The target is a lipocalin-like domain-containing protein from Flavobacterium. Its site is a patch of β-strands bordered by loops, one rich in aspartate and serine and another rich in glycine. The binder is an antibody Fv. Every structure and binding outcome here is a computed prediction, with no measurement behind it.

Target sequence: MSCSESDDNSSGSNSQLVNEVKTLMASGNWRVSNYFDDVNETSNYQNFVFRFNPAVNSVSVTGGNITASGTFSVVDSASNDDSISLDADFNLNFSLPAPASLIELSDDWDILSYNNNEVNLIDVSGGNGGTDLLTFTRIP

Starting design: VH: EVQLEESGGGLVTPGGSLRLSCAASGYTSGNIFLSWVRQTPEKRLEWVAFIIAGMNFTSYPDTVKGRFTISRDDAKNTLYLQMSSLQSEDTAMYYCTRSRSISFQYWGRGTTLTVSS VL: QAVVTQESALTTSPGETVTLTCRSSTGAVTDGHYPNWVQEKPDHLFTGLIGAKNNRFAGVPVRFSGSLIGGKAALTITGAQTEDEAIYFCALNYGRVWVFGGGTKLTVL

Backbone model:
């Protein structure tokens, strides 16, 4: 049965985007390859390995002597948004007792672009006029 | 503050190629959203390329996609626009821009490209 | 392709408040279009005034403000000065492409 049009009627392209990103992140190990918040802070994450489990909205992080966990989700932003980013949110939340560097990654990120090995995230802040960038790259 | 200086414009025949450069000086840290914008002889502004420093992200309008490539050299603090298969419609004054956000904050003084037989 | 439309010309006087508008052919302008306002003064001197979410750039006089009014992006100059005589462009983002308006020539008499 090749009936595939039902998901096209309920923000289908955003639903496909959300599902593709969930599937992508669920497989393999990931590192932060770029974090920009007014300055490049990528070195604060150089030893962290991220594993995402979208089925339970969780993310786990290991690195050196550190083990931490947080939540993540990918959702349809559902806005009439013609912005440079795709219409989906990549949400991260780390809280105590996670290290401050991981807590700093907590945000409602917009998905800018992705491929099999890389997810580029952006957060356009209205407050100070800055824009934050975060890239996860698959560890081979 | 940021100062931008474009160079490399000139006269080219249709089908030719040319590379534009944009050197930045002043405080450029944090100004990682980079663009090329052109002003046509009819005085209309057209966006032609966008790149985010430190990301594998570029974008182009369909009118130049496949013909123009934006790139940068972080060591030289320089933005490039490699143009090929030039057409008469590409005749314009070309400006580079930089900003802290997805915007057109700082502009150079421009460099002229003329595509003419 | 979307068309961005601005008034071709406006005239004001020093001390007056003037509002320039920026309309999208696709419908109401929202913050998701990242409205940008750029000033062109003689000899091709371009300066960004307002960026995404109506952020006024550092060094831009406070008399310039951006807003959304009646489904359009708007640039308001409160207390116009003779040096504000210029051409003003707006730009709207449509996904991964930017479209500039035709520009508004503001005359201050």
């Amino acid at each position: 049965m090749s009936c595939s049009e039902s998901d096209d009627n309920s923000s289908g392209s955003n639903s496909q985007l959300v599902n593709e990103v969930k599937t992508l992140m669920a497989s393999g190990n990931w590192r932060v390859s770029n974090y920009f918040d007014d300055v490049n802070e990528t070195s604060n994450y150089q030893n962290f390995v991220f594993r995402f489990n979208p089925a339970v909205n969780s993310v786990s992080v290991t690195g050196g002597n550190i083990t931490a966990s947080g939540t993540f989700s990918v959702v349809d932003s559902a806005s009439n948004d013609d912005s440079i980013s795709l219409d989906a949110d990549f949400n991260l939340n780390f809280s105590l007792p996670a290290p401050a560097s991981l807590i700093e990654l907590s945000d409602d990120w917009d998905i800018l672009s992705y491929n099999n090995n890389e997810v580029n995230l952006i957060d356009v802040s209205g407050g100070n006029g800055g824009t934050d960038l975060l890239t996860f790259t698959r560890i081979p | 503050e940021v100062q931008l200086e474009e160079s490399g414009g000139g006269l080219v025949t249709p089908g030719g190629s040319l590379r534009l450069s944009c050197a930045a000086s002043g405080y450029t840290s944090g100004n990682i959203f980079l663009s090329w914008v052109r002003q046509t002889p009819e005085k209309r502004l057209e966006w032609v390329a966008f790149i985010i420093a430190g990301m594998n992200f570029t974008s182009y309008p369909d009118t130049v996609k496949g013909r123009f490539t934006i790139s940068r050299d972080d060591a030289k603090n320089t933005l490039y626009l490699q143009m090929s298969s030039l057409q008469s419609e590409d005749t314009a004054m070309y400006y580079c821009t930089r900003s802290r956000s997805i915007s057109f904050q700082y502009w150079g003084r421009g460099t002229t490209l003329t595509v003419s037989s | 392709q979307a068309v961005v439309t601005q008034e071709s010309a406006l005239t004001t006087s020093p001390g007056e408040t003037v509002t320039l508008t920026c309309r999208s052919s696709t419908g109401a302008v929202t913050d998701g279009h990242y409205p940008n306002w750029v000033q062109e003064k003689p000899d091709h001197l371009f300066t960004g005034l307002i960026g995404a979410k109506n952020n006024r750039f550092a060094g831009v006089p406070v008399r310039f403000s951006g807003s959304l009014i009646g489904g359009k992006a708007a640039l308001t100059i409160t207390g116009a000065q003779t040096e504000d005589e210029a051409i003003y462009f707006c730009a709207l983002n449509y996904g991964r492409v930017w479209v500039f308006g035709g520009g508004t020539k503001l005359t201050v008499l």

Numbering runs sequentially along each chain, not by an antibody scheme. Binder residues carry VH or VL, and residues without a chain label are the target's.

At the start, VH Ile32, VH Ile52 and VH Met55 gather around Leu133 on the strands, and VH Arg100 forms a salt bridge with Asp38. Ile84, in the aspartate- and serine-rich loop, meets VH Phe50, VH Phe57, VH Ile102 and VL Tyr34. Each variant is built on the best design so far, the reference, and compared with it.

With VH I32Y and VH I52S, the predicted affinity of the binder for the target falls sharply. Both isoleucines rest on Leu133 in the reference, and VH Ile32 also reaches Phe36. The variant cannot be placed reliably, so its contacts are unknown. A bulky ring and a small polar group may together be a poor match for this hydrophobic patch.

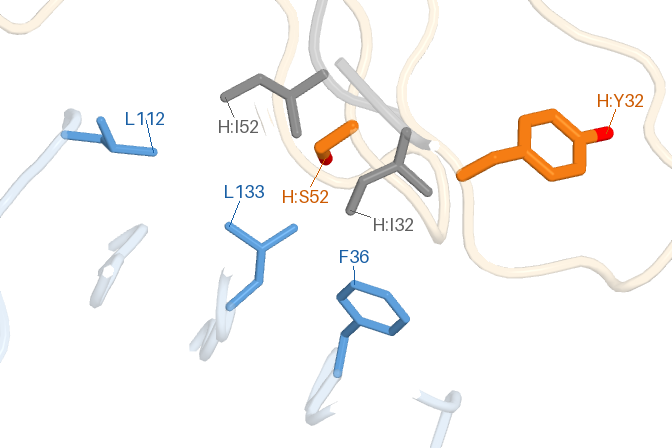
VH I32Y and VH I52S near Phe36, Leu112 and Leu133, with old side chains gray, new ones orange and target residues blue. Here and below, any dashes link polar atoms that lie close in one sampled model; some don't hold up in repeat predictions, and the text doesn't count them.

The modelled complex bearing VH G30S and VL Y34V is likely about as tight as the reference, which stays. Serine, like the glycine before it, only grazes Phe36 and Asp38. Valine gives up the tyrosine's packing against Ser83, Ile84 and Val124, so visible contacts can vanish at no evident net cost.

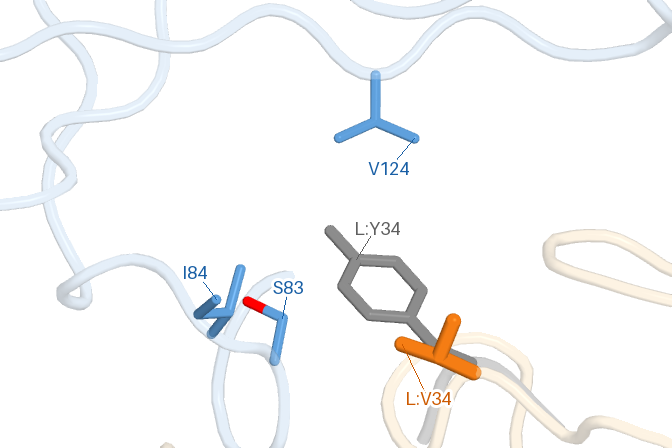
VL Y34V beside Ser83, Ile84 and Val124.

The variant with VH G30L and VL N93A, modelled with the target, is seemingly a stronger binder and becomes the reference. Leucine lies against Asp38, which glycine hardly reached, while alanine sheds the asparagine's faint contacts with Ser83 and Ile84. Elsewhere, VH Ile32 takes over Thr131 from VH Phe33, and VH Phe57 trades Ile84 for Ser113. The leucine's added surface may help, but neither mutation is tested alone.

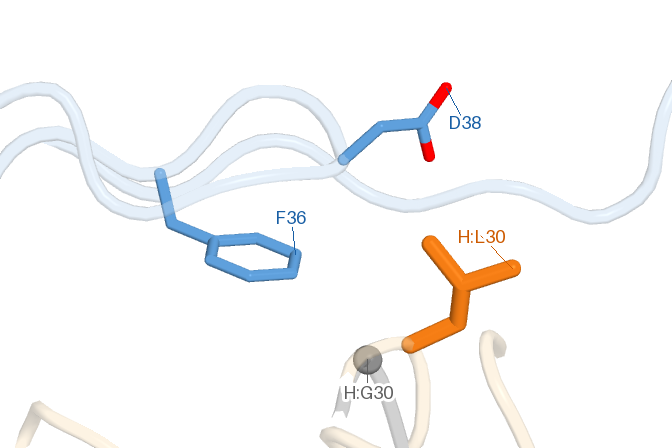
VH G30L beside Phe36 and Asp38.

The affinity of the variant with VH I32Y, VH I52V and VH S101H is estimated to be lower than the reference's. Tyrosine keeps Phe36 and Leu133 but loses Thr131, and the shorter valine scarcely reaches Leu133. Histidine rests on Gly130 without the serine's hydrogen bonds to Thr131 and the Gly129 backbone. Thinner packing and lost polar contacts could both contribute.

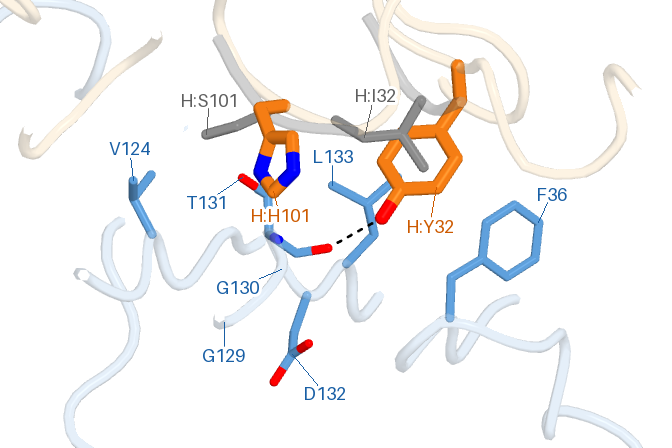
VH S101H and VH I32Y with Phe36, Gly129, Gly130, Thr131 and Leu133.

With VH S99G, VL F57L and VL Y94V, predicted affinity rises greatly, and all three pass into the new reference. None of the new residues holds a contact with the target, and of the old ones only VL Tyr94 brushed it, at Asp82. The gains lie elsewhere: VH Met55 meets Leu112, VL Lys53 meets Val124, and VL Asn55 hydrogen-bonds to the Gly127 backbone, although VH Arg100 lets go of Gly129, Gly130 and Thr131. Smaller side chains may let the binder's loops settle differently, but which mutation matters is unresolved.

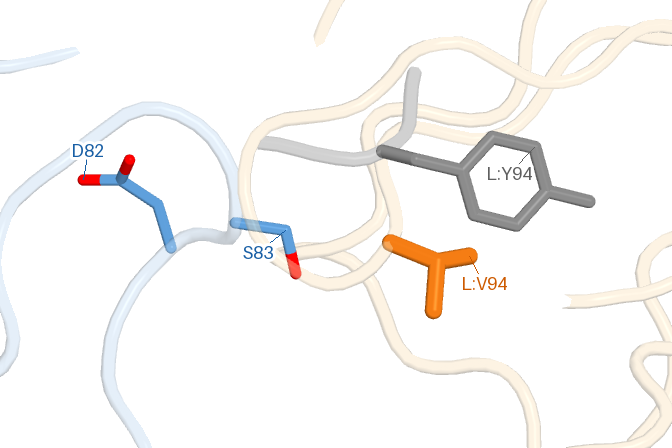
VL Y94V near Asp82 and Ser83.

The complex bearing VH I32M, VH F57W and VL Y34M is predicted to be much looser. Each position loses a partner: VH Met32 drops Thr131, VH Trp57 drops Ser113 and VL Met34 drops Val124. VH Ser101 also loses its hydrogen bond to Thr131. All the replacements are hydrophobic, which suggests that shape matters as well as greasiness.

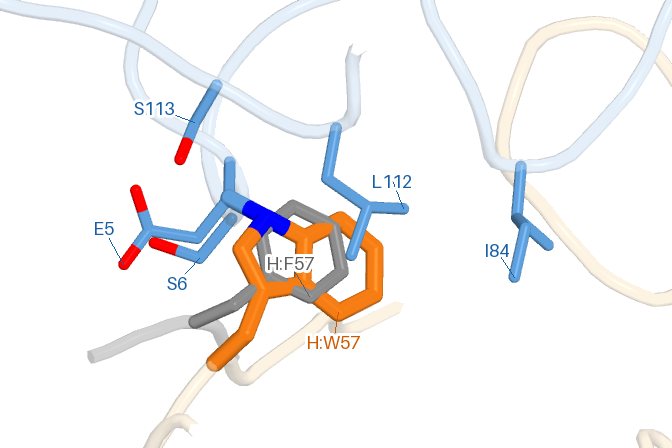
VH F57W with Ile84, Leu112 and Ser113.

Modelled on the target, the variant with VH F50V, VH G54N and VL N55T appears to be a weaker binder. Valine fails to reach Ile84 as the phenylalanine did. Threonine keeps the hydrogen bond to the Gly127 backbone but drops the one to Gly126. The backbone bond from VH position 54 to Asn34 survives, making the other two mutations the likelier causes.

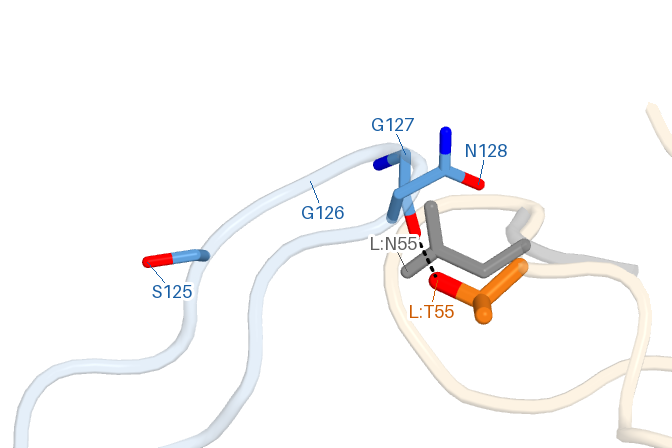
VL N55T beside the loop from Ser125 to Asn128.

For VH N56F with VH R100I, estimated affinity is below that of the reference. Phenylalanine, like the asparagine it replaces, only skims Glu118 and Asn120. Isoleucine cannot reproduce the arginine's salt bridge with Asp38 or its hydrogen bond to the Asn128 backbone. Those losses need not be the cause, since placing either hydrophobic group in polar surroundings could itself be costly.

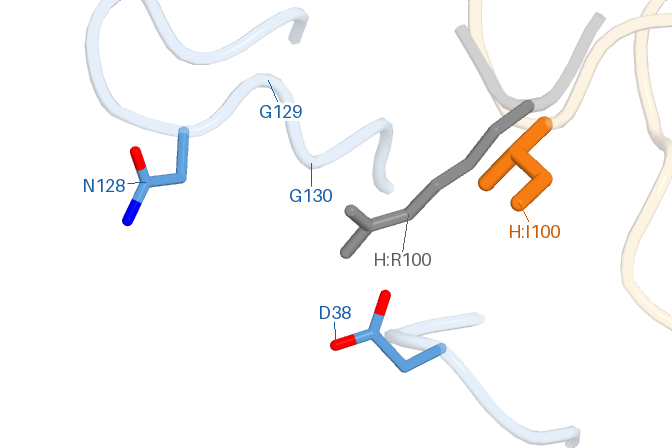
VH R100I with Asp38, Asn128, Gly129 and Gly130.

With VH S101D, VL R96Y and VL V97P, computed affinity drops steeply. VL Arg96 had hydrogen-bonded to the backbones of Ser83 and Ile84 and leaned on Leu86. Now the binder shifts on the target, and the tyrosine merely brushes Leu112 and Ser113. Aspartate still bonds to Thr131. Proline has no lasting contact but may constrain its own loop, and the lost hold around Ile84 plausibly contributes to the drop.

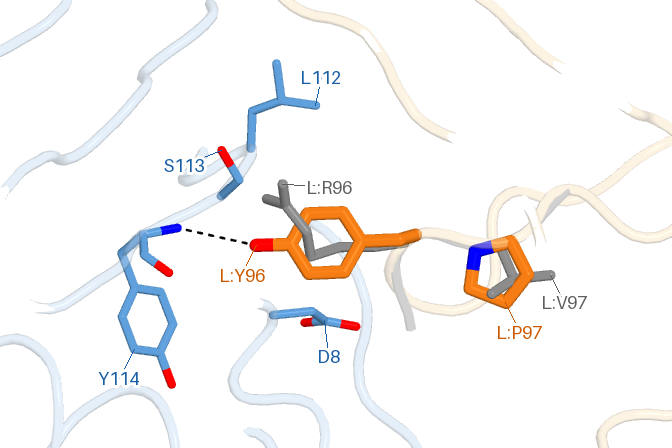
VL R96Y and VL V97P near Leu112, Ser113 and Tyr114, with the old binder laid onto the new pose.

The complex bearing VH F57P, VH S101T and VL R96P is expected to be far looser. No dependable arrangement emerges, so the fate of the old contacts with Leu112, Thr131 and the Ile84 loop cannot be read. Proline restricts the backbone and lacks an amide hydrogen, so it may distort either binding loop that receives it.

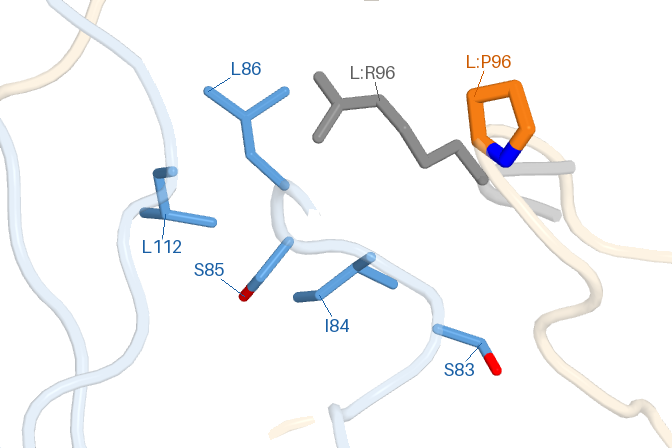
VL R96P near Ser83, Ile84, Ser85 and Leu86, with the variant laid onto the earlier design's pose.

In its modelled complex, the variant with VH F57I and VL G95S seems to bind more weakly. Isoleucine keeps Leu112 but exchanges Ser113 for Asn120, and serine stays as marginal at Ser83 as glycine was. VH Met55 leaves Leu112 and VL Trp98 leaves Ile84. A branched side chain may be a poor stand-in for the flat ring, though losing glycine's flexibility could also matter.

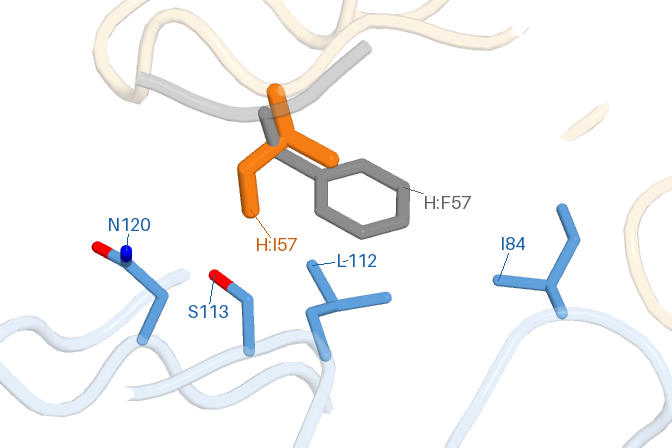
VH F57I with Ile84, Leu112, Ser113 and Asn120.

The affinity of the variant with VL H33Q and VL R96L is estimated to be lower. Glutamine adds only a faint touch on Ser83. Leucine preserves the backbone pairing with Ser83 and lies against Ile84 and Ser85, but lacks the arginine's hydrogen bond to Ile84 and its contact with Leu86. Nonpolar packing apparently does not make up for these.

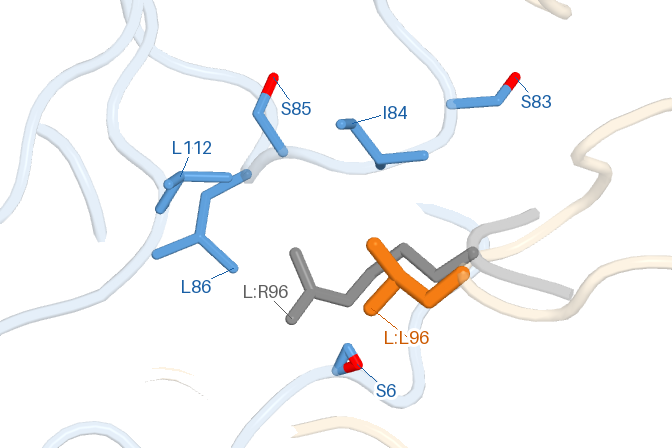
VL R96L beside Ser83, Ile84, Ser85 and Leu86.

With VH L30S, VH F57L and VL A52G, predicted affinity falls a long way. Every side chain shrinks: serine withdraws from close contact with Asp38, leucine holds Leu112 without Ser113, and glycine loses a light touch on Val124. VH Phe50 and VL Trp98 also come off Ile84. Several modest losses of packing probably add up.

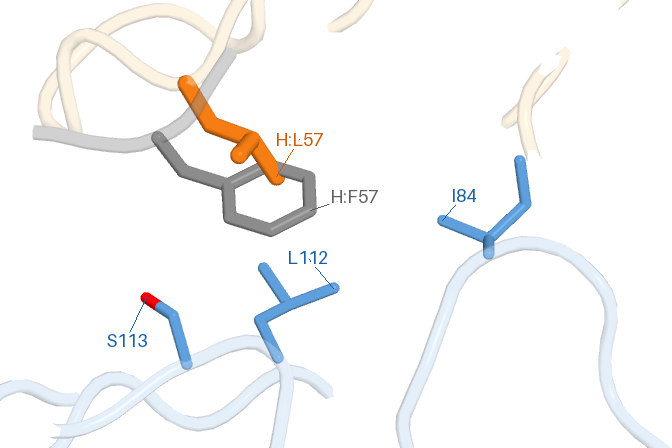
VH F57L with Ile84, Leu112 and Ser113.

The modelled complex bearing VH F50Y and VH R100G is likely no different in tightness, and the reference is kept. Tyrosine only grazes Ile84, and glycine forfeits both the Asp38 salt bridge and the bond to Asn128. Meanwhile, VL Asn55 gains contacts with Asn128 and Gly129, which may compensate. The salt bridge thus looks dispensable here, and its loss alone is a doubtful explanation for the VH R100I variant.

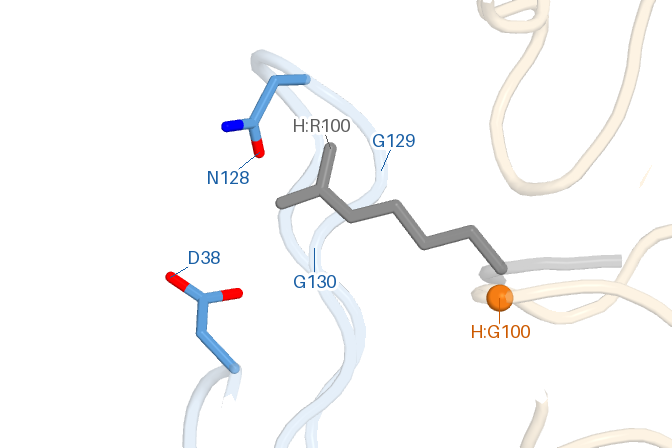
VH R100G with Asp38, Asn128, Gly129 and Gly130.

The variant with VH G54R and VL V97A, as modelled, seems to bind about as well as the reference and is not carried forward. Arginine retains the backbone bond to Asn34 and adds packing on Phe36, while alanine, like valine, stays clear of the target. The gain may be offset by VH Met55 leaving Leu112 and VL Lys53 losing its bond to the Val124 backbone.

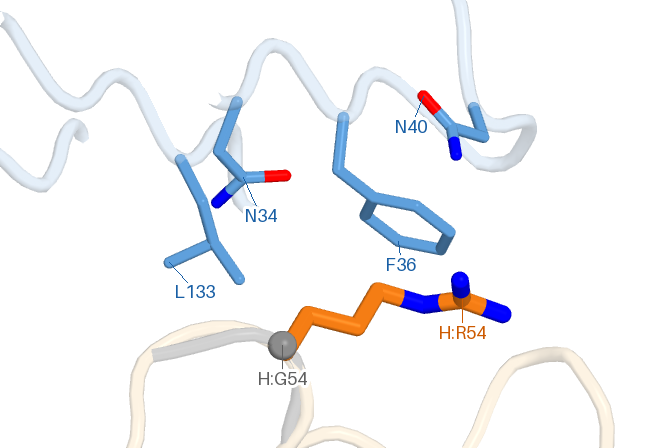
VH G54R near Asn34, Phe36 and Leu133.

For VH L30H, VH F57E and VL A52F, estimated affinity is far below the reference's. Yet histidine hydrogen-bonds to Asp38, glutamate keeps the old ring's partners and bonds to Ser113, and phenylalanine covers Val124 and Ser125. These contacts do not explain the result. Possible costs include stripping water from a charge beside Leu112, and the lost packing of VH Phe50 on Ile84 and VL Lys53 on Val124.

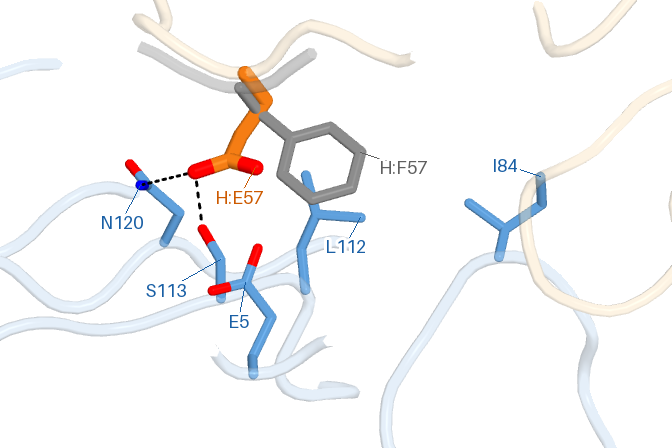
VH F57E with Ile84, Leu112, Ser113 and Asn120.

With VL N55S, VL A93S and VL R96L, computed affinity falls heavily. VL Ser55 lacks the asparagine's bonds to the Gly126 and Gly127 backbones, and VL Ser93 sits less closely on Ser83 than alanine did. Leucine now touches only Ser85, with neither of the arginine's hydrogen bonds. Loosening both target loops at once may be why this variant fares worse than the earlier one containing VL R96L.

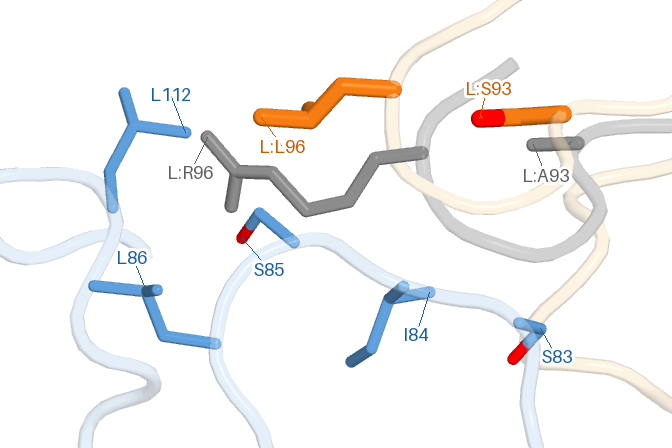
VL R96L and VL A93S beside Ser83, Ile84, Ser85 and Leu86.

The best design overall carries VH G30L and VH S99G with VL F57L, VL N93A and VL Y94V. It is predicted to bind far better than the starting design, and its interface is modelled with confidence.

Final design: VH: EVQLEESGGGLVTPGGSLRLSCAASGYTSLNIFLSWVRQTPEKRLEWVAFIIAGMNFTSYPDTVKGRFTISRDDAKNTLYLQMSSLQSEDTAMYYCTRGRSISFQYWGRGTTLTVSS VL: QAVVTQESALTTSPGETVTLTCRSSTGAVTDGHYPNWVQEKPDHLFTGLIGAKNNRLAGVPVRFSGSLIGGKAALTITGAQTEDEAIYFCALAVGRVWVFGGGTKLTVL

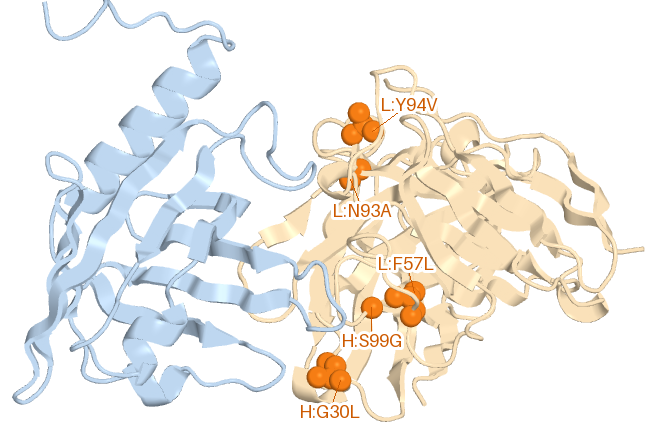
The whole final complex, with the target pale blue, the binder pale orange and side chains that differ from the start as orange spheres.

On the strands, the predictions favor closely fitted hydrophobic side chains: VH Ile32, VH Ile52 and VH Met55 around Leu133, and VH Phe57 over Leu112 and Ser113, with VH Leu30 reaching Asp38 nearby. Ile84 is covered by VH Phe50, VH Ile102, VL Tyr34 and VL Trp98. The target's loops also offer backbone groups to polar partners, notably VL Arg96 at Ser83 and Ile84 and VL Asn55 at Gly126 and Gly127, while VL Lys53 and VH Ser101 bond to the flanking Val124 and Thr131. Smaller residues at VH 99, VL 57 and VL 94 are favored as a set, despite making no steady contact.

Because the mutations come in groups, advice on any one position is an inference. VH 54, which bonds through its backbone, looks tolerant, and VH Arg100 and VL Tyr34 can each be given up in some settings. Every variant that replaces VH Ile32, VH Phe57, VH Ser101 or VL Arg96 is predicted to bind less well, as is every one that shortens VH Ile52 or VL Asn55. The predictions therefore favor keeping these residues, and avoiding prolines at or beside them, charge against the hydrophobic patch, and nonpolar substitutes for side chains that bond to the Ile84 loop.